# Binder design against a Caudoviricetes tail-completion protein

The target is a tail-completion protein from unclassified Caudoviricetes.

Target sequence: MIESYDAVKTKLVDKLRLITFASGYHSDVTVLEGWLTFYAKDLAKGTNGKTFPAVSVHYGSDTYKLNPDSIDATVDRVIKVTGAVTTNTPEEVNQKLDELLKDVKSAIGTQRKLTITATDFMLPEGNDPYAMFDMSIVININEKWEL

Starting binder: SELEDNESQLKAMDKKVETHGGSDEAILNFAENLFKVMVRDFADILAEGASEEEKAMMRENLQMLADIARKYLKDPKKVKVIEDKVAEARKEVN

Structure prediction before any mutation:
């Protein structure tokens, strides 16, 4: 059950690691696990091999559909793929987001049990010199809540 | 389909390396990363009951990966790394 969610997350991470300039994509990308903001200082400085553009994979939310007489549930889990780009030319920000988003979609491709449902674009907050998108991917898994 | 996606990745790499070249390190890294993605897709499809057509596509995906390795990697040890992975994965498809 936990292994199934982790297996999907790992598959997504591995697919995102296909994004390299050498293999036909727009650029190399830094692939991260967890929330991208945890790496913000490293990304800003370019330390520990972490440079823009970057993508991260983390959990978003669960929605449960229970049988009233059962401890079994159908779970829709949202997995978030967050992408971030930087630019010194603000007019290019949408183009860079489009390029990264296209590369992410191409790397993920068509999967039977994964549904890309939404992408939200986010303005930089404070003095952060980067822009982001937040892609939602839904998976459906049946859980048994047994000891 | 997942198998068509894999084929598209292989064709894109082939085209890029043919026209722009690539280091052995970059080509091997791509091949190993794509191999991991491929075998996970195969495992998922096989667990659901793969058709003979799907199994044939899996074998084609594996053959294309090995062909790219033989075509572009200069170091025979690196070719063998990919060929050994492909050979092992074919056992699971059959």
């Amino acid at each position: 059950m936990i292994e199934s969610y982790d297996a999907v997350k790992t598959k997504l991470v591995d697919k995102l690691r296909l994004i390299t300039f050498a293999s036909g994509y727009h650029s190399d990308v830094t692939v991260l696990e967890g929330w991208l903001t945890f790496y913000a200082k490293d990304l800003a400085k370019g330390t520990n091999g972490k440079t823009f553009p970057a993508v991260s994979v983390h959990y978003g939310s669960d929605t449960y559909k229970l049988n009233p007489d059962s401890i079994d549930a159908t779970v829709d889990r949202v997995i978030k793929v967050t992408g971030a780009v930087t630019t010194n030319t603000p007019e290019e920000v949408n183009q860079k987001l489009d390029e990264l988003l296209k590369d992410v979609k191409s790397a993920i491709g068509t999967q039977r049990k994964l549904t890309i449902t939404a992408t939200d674009f986010m303005l930089p907050e404070g003095n952060d010199p980067y822009a982001m998108f937040d892609m939602s991917i839904v998976i459906n898994i049946n859980e048994k809540w047994e000891l | 389909s997942e198998l068509e996606d894999n084929e598209s990745q292989l064709k894109a790499m082939d085209k890029k390396v043919e026209t722009h070249g690539g280091s052995d390190e970059a080509i091997l890294n791509f091949a190993e990363n794509l191999f991991k993605v491929m075998v996970r897709d195969f495992a998922d499809i096989l667990a659901e009951g793969a058709s003979e057509e799907e199994k044939a596509m899996m074998r084609e995906n594996l053959q294309m990966l090995a062909d790219i390795a033989r075509k572009y990697l200069k170091d025979p040890k690196k070719v063998k790394v990919i060929e050994d992975k492909v050979a092992e994965a074919r056992k699971e498809v059959n």

Every structure and every effect on binding described here is computed, not measured.

## 1. A12F

What happens when binder A12, which grazes target S23 from helix 1, becomes phenylalanine? Predicted binding is reduced. The variant cannot be placed reliably on the target, so no contacts explain the loss.

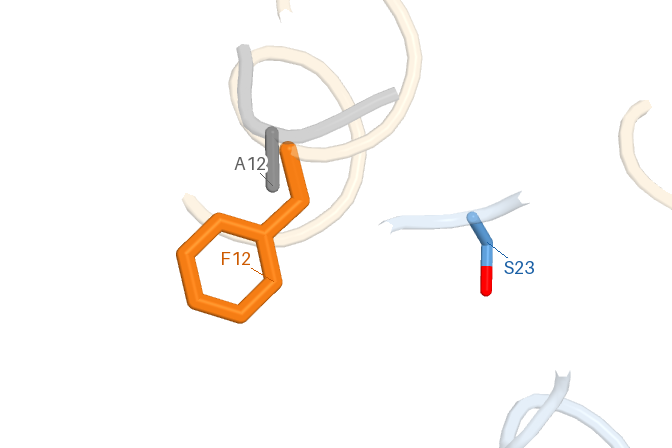
A12F near target S23, with the old side chain gray, the new one orange and target residues blue. Here and below, any dashes link polar atoms that lie close in one sampled model; the text follows the consensus of the predictions, so the two can differ.

## 2. E2N

Early in helix 1, binder E2 rests against target Q111 and forms a salt bridge with R112. Can asparagine stand in? Predicted binding falls sharply, leaving the binder's placement uncertain. Losing the negative charge is a likely cause.

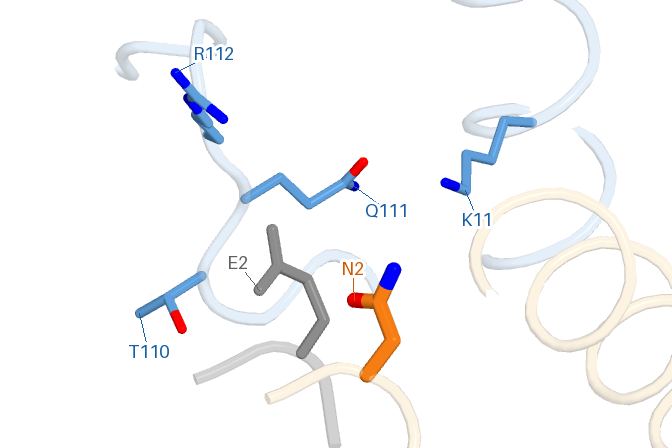
E2N with target K11, T110, Q111 and R112.

## 3. E2A

How does alanine fare in place of E2, against target Q111 and R112? It too is predicted to be very harmful, and no dependable pose emerges. Both neutral replacements suffer, suggesting that the salt bridge matters.

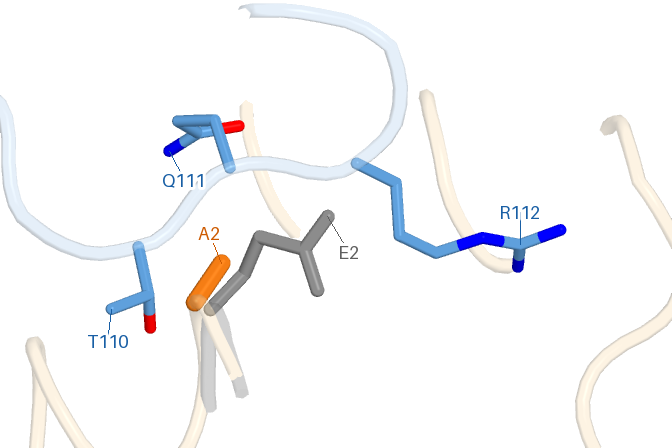
E2A with target T110, Q111 and R112.

## 4. K16G

Binder K16, in helix 1, hydrogen-bonds to the backbone of target F21 and lies against F21, S23 and G24. What if it becomes glycine? Predicted binding is essentially unchanged, and the start remains the running best. G16 only brushes target A22, but binder H20 now meets target F21, perhaps compensating.

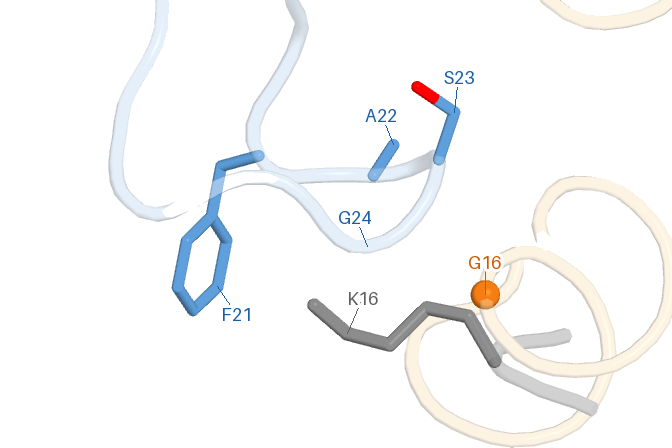
K16G with target F21, A22, S23 and G24.

## 5. K16R

What does arginine do in place of the same lysine, beside target F21, S23 and G24? Predicted binding is greatly improved, and this becomes the running best. R16 hydrogen-bonds to the backbones of target F21 and Y25, while binder M13 gains a backbone bond to target S23 and binder H20 meets target F21. Arginine's branched tip can donate several hydrogen bonds, which probably suits the backbone oxygens here.

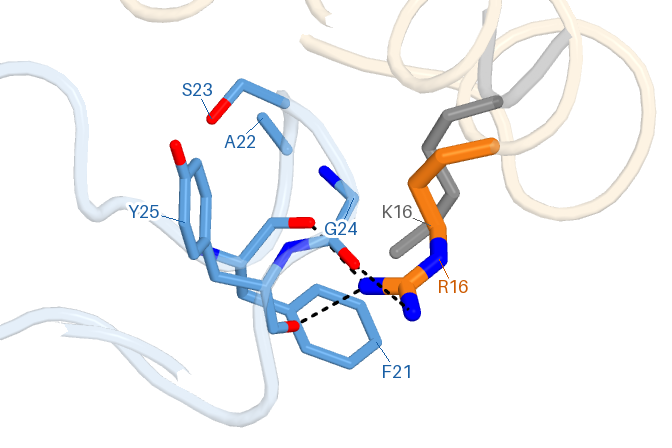
K16R with target F21 through Y25.

## 6. R16L/D44E

Binder R16 holds the backbone of target F21 and Y25, while binder D44, in helix 2, pairs with target K11. Can leucine and glutamate take their places? The modelled interface deteriorates severely, and the pose becomes unreliable. Leucine's side chain cannot hydrogen-bond, a plausible cause, though the two changes are not separated here.

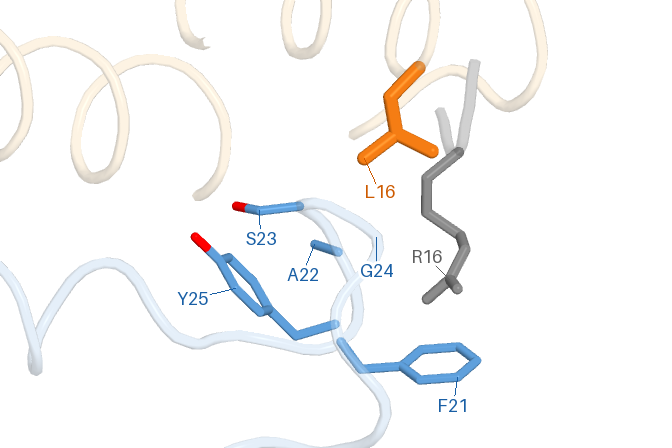
R16L with target F21 through Y25.

## 7. A26E/R40S

In helix 2, binder A26 skims target A22 and binder R40 leans on target K11. What follows from glutamate and serine here? Predicted binding is improved, and both changes join the running best.

E26 settles against target A22, despite the like charge of target D28 nearby, and S40 hardly reaches K11. Binder D5 and D41 gain hydrogen bonds to target T110 and Q111, respectively. Removing a positive charge beside K11 may help, but neither change is tested alone.

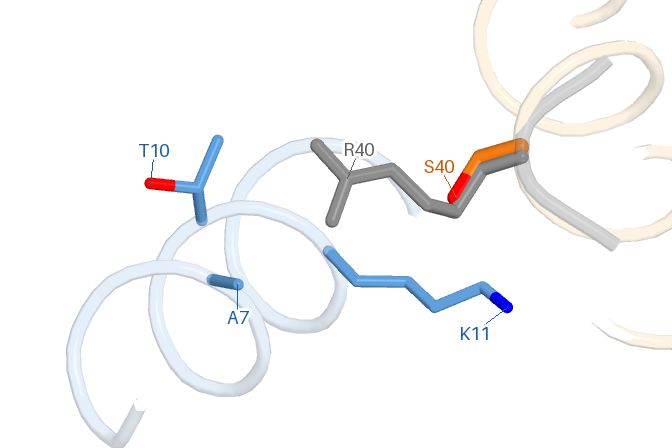
R40S with target A7, T10 and K11.

## 8. V37Q

Binder V37, in helix 2, nestles against target D14, K15 and L18. Does glutamine suit this spot? The change is predicted to be harmful. Q37 keeps those neighbours, but binder N33 loses its bond to the backbone of target R17, and binder K36 its packing against target D14. A compact, nonpolar side chain probably fits better beside L18.

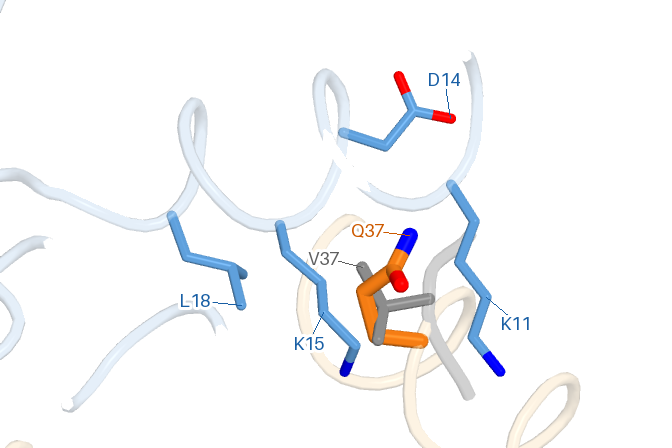
V37Q with target K11, D14, K15 and L18.

## 9. S40W

What if binder S40, only lightly touching target K11, grows into tryptophan? Predicted binding drops steeply. W40 presses against target M1 and K11, while binder E26 loses its packing on target A22. The ring may be too bulky for this charged patch, though the contacts alone do not explain the loss.

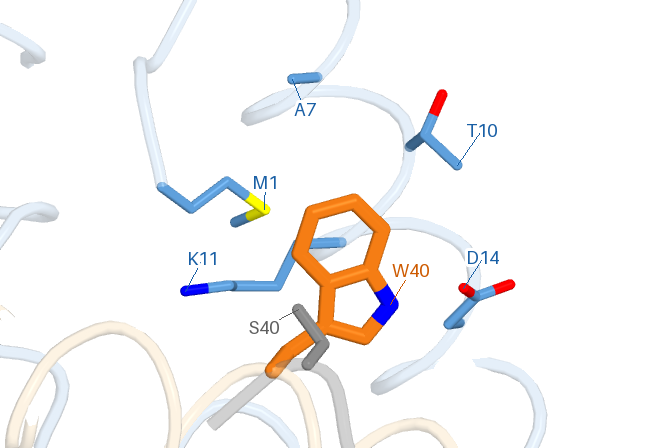
S40W with target M1, A7, T10, K11 and D14.

## 10. A12G/M13L

In helix 1, binder A12 grazes target S23 and G24, while binder M13 packs against S23 and shares a backbone hydrogen bond with it. How do glycine and leucine compare? Together they are predicted to be very harmful.

Both new residues make only faint contact, and binder R16 loses its bonds to target G24 and Y25. Glycine may loosen the helix, or branched leucine may fit less well than flexible methionine.

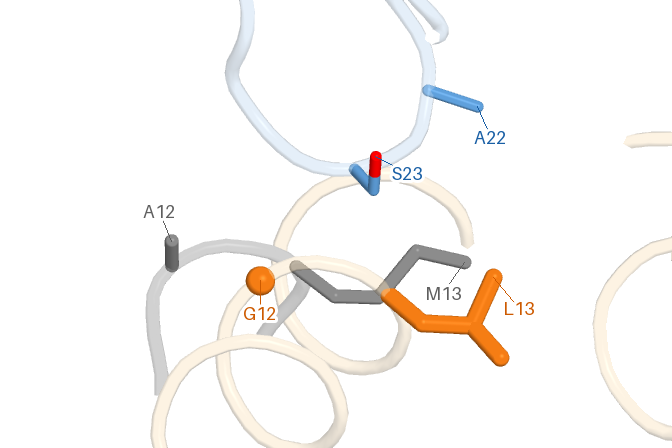
A12G/M13L with target A22 and S23.

## 11. L34W

Binder L34, in helix 2, makes a hydrophobic contact with target L18. What does tryptophan bring? The modelled interface deteriorates markedly. W34 still meets L18, but binder N33 loses its bond to target R17, and binder E26 its packing on target A22. The larger ring probably shifts how the helix sits.

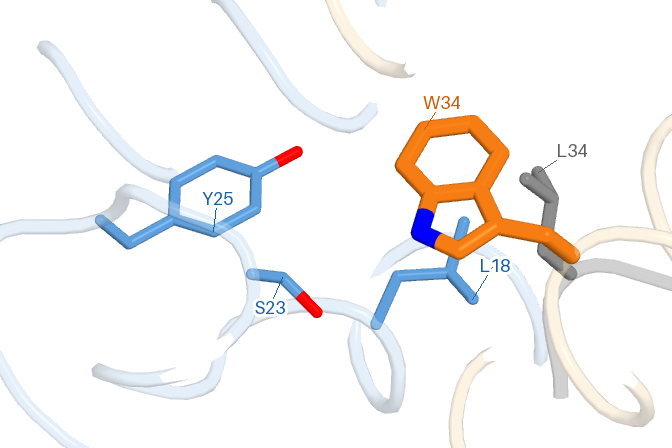
L34W with target L18, S23 and Y25.

## 12. M13N/D44W

Binder M13 sits against target S23, and binder D44 forms a salt bridge with target K11. What happens with asparagine and tryptophan? Predicted binding is greatly reduced.

N13 merely brushes target A22 and S23, and binder R16 again loses its bonds to target G24 and Y25. W44 trades the salt bridge for packing against target K11, K113 and L114. Either change could be responsible.

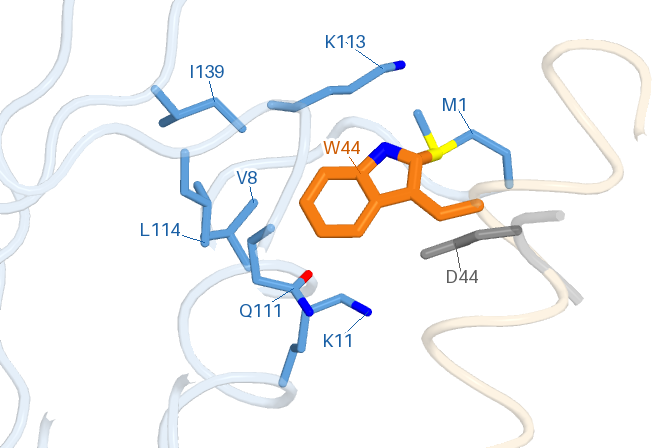
D44W with target residues including K11, K113 and L114.

## 13. S1L

Binder S1, in the loop before helix 1, scarcely contacts target T110. How does leucine fare there? Predicted binding suffers heavily. L1 lies against target T110 and R112, but binder R16, N33 and D41 lose hydrogen bonds to target G24, R17 and Q111, respectively. Extra bulk at the tip may nudge the whole binder out of position.

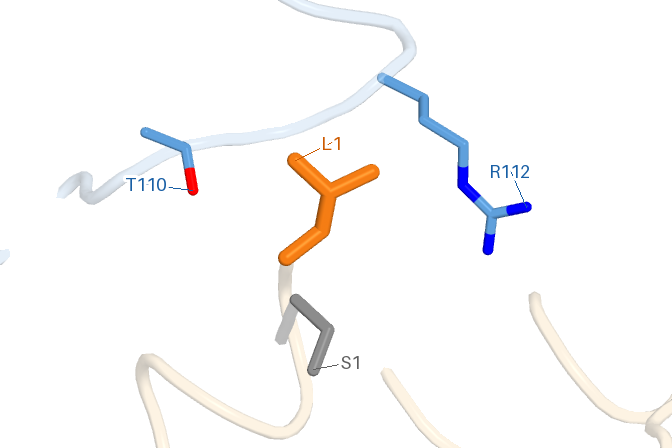
S1L with target T110 and R112.

## 14. R16N/V17F

In the running best, R16 bonds to the backbones of target F21, G24 and Y25, while its neighbour V17 skims target A22. Can asparagine and phenylalanine serve instead? The modelled interface deteriorates sharply. N16 bonds only to the backbone of target A22, and F17 rests on that same residue. Asparagine is probably too short to reproduce arginine's bonds, although F17 may share the blame.

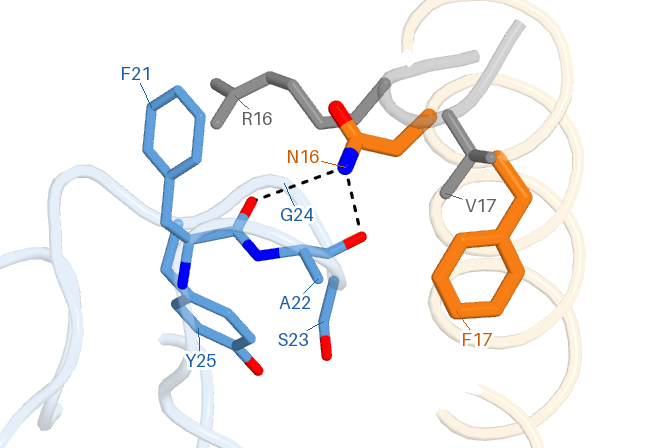
R16N/V17F with target F21 through Y25.

## 15. R16L

What does leucine alone do where binder R16 grips target F21, G24 and Y25? Predicted binding is much reduced. L16 touches target A22 and S23 without hydrogen bonding, and binder M13 loses its packing on S23. With glycine and lysine performing alike, arginine's advantage seems to come from its multiple backbone bonds more than from bulk or charge alone.

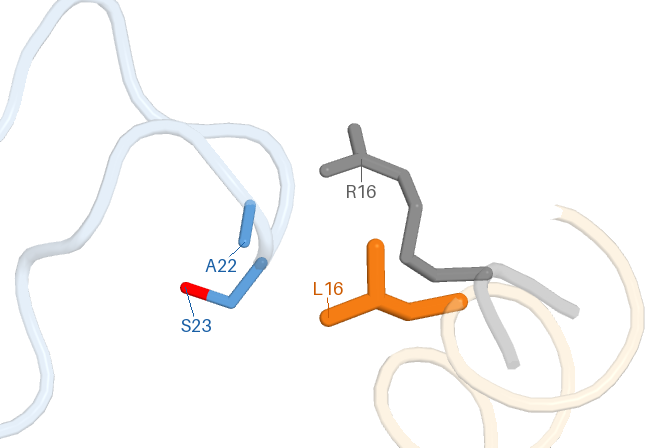
R16L with target A22 and S23, the old binder laid onto the new pose.

## 16. F30A

Binder F30, in helix 2, lies against target S23. What happens when it is trimmed to alanine? The change is predicted to be helpful and enters the running best.

A30 only grazes target T20, A22 and S23. Binder D41 gains a salt bridge with target K15, while binder E26 loses its packing on target A22. Both shifts also occur in poorer variants, so they do not explain the gain. A small side chain may simply fit more easily beside S23.

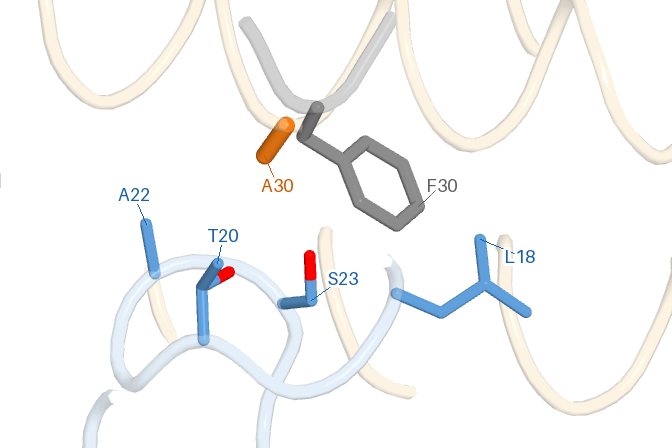
F30A with target L18, T20, A22 and S23.

## What this target wants from a binder

The best design overall carries K16R/A26E/F30A/R40S, and its predicted binding is greatly improved over the start.

Final binder: SELEDNESQLKAMDKRVETHGGSDEEILNAAENLFKVMVSDFADILAEGASEEEKAMMRENLQMLADIARKYLKDPKKVKVIEDKVAEARKEVN

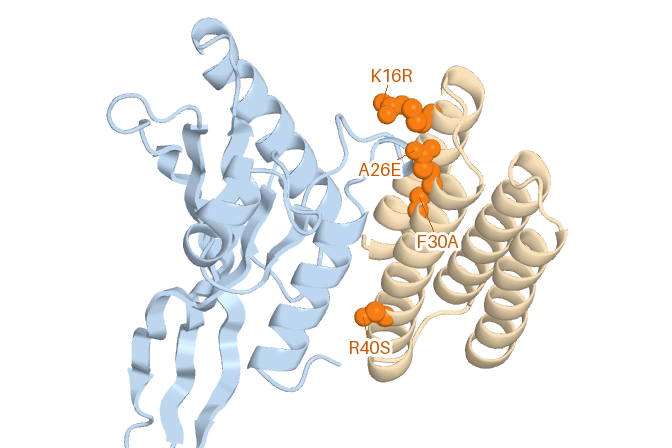
The final complex, with the target pale blue, the binder pale orange and side chains that differ from the start as orange spheres.

On binder helix 1, the predictions favor arginine at 16, bonding to the backbone of target F21, G24 and Y25, and glutamate at 2, pairing with target R112. They also support keeping S1 and A12 small and, less certainly, retaining M13 against target S23.

On helix 2, they favor the modest hydrophobic side chains of L34 and V37 against target L18, with small residues at 30 and 40. E26 has support only alongside S40. Charge pairs complete the modelled interface: binder K36 with target D14, binder D41 with target K11 and K15, binder D44 with target K11, and binder E48 with target R112. None of these pairs is tested in isolation.

The predictions argue against neutralizing position 2, replacing R16, putting glutamine at 37, or adding bulky hydrophobic groups at 1, 12, 34 or 40. Overall, they favor matched charges and well-placed hydrogen bonds over added bulk.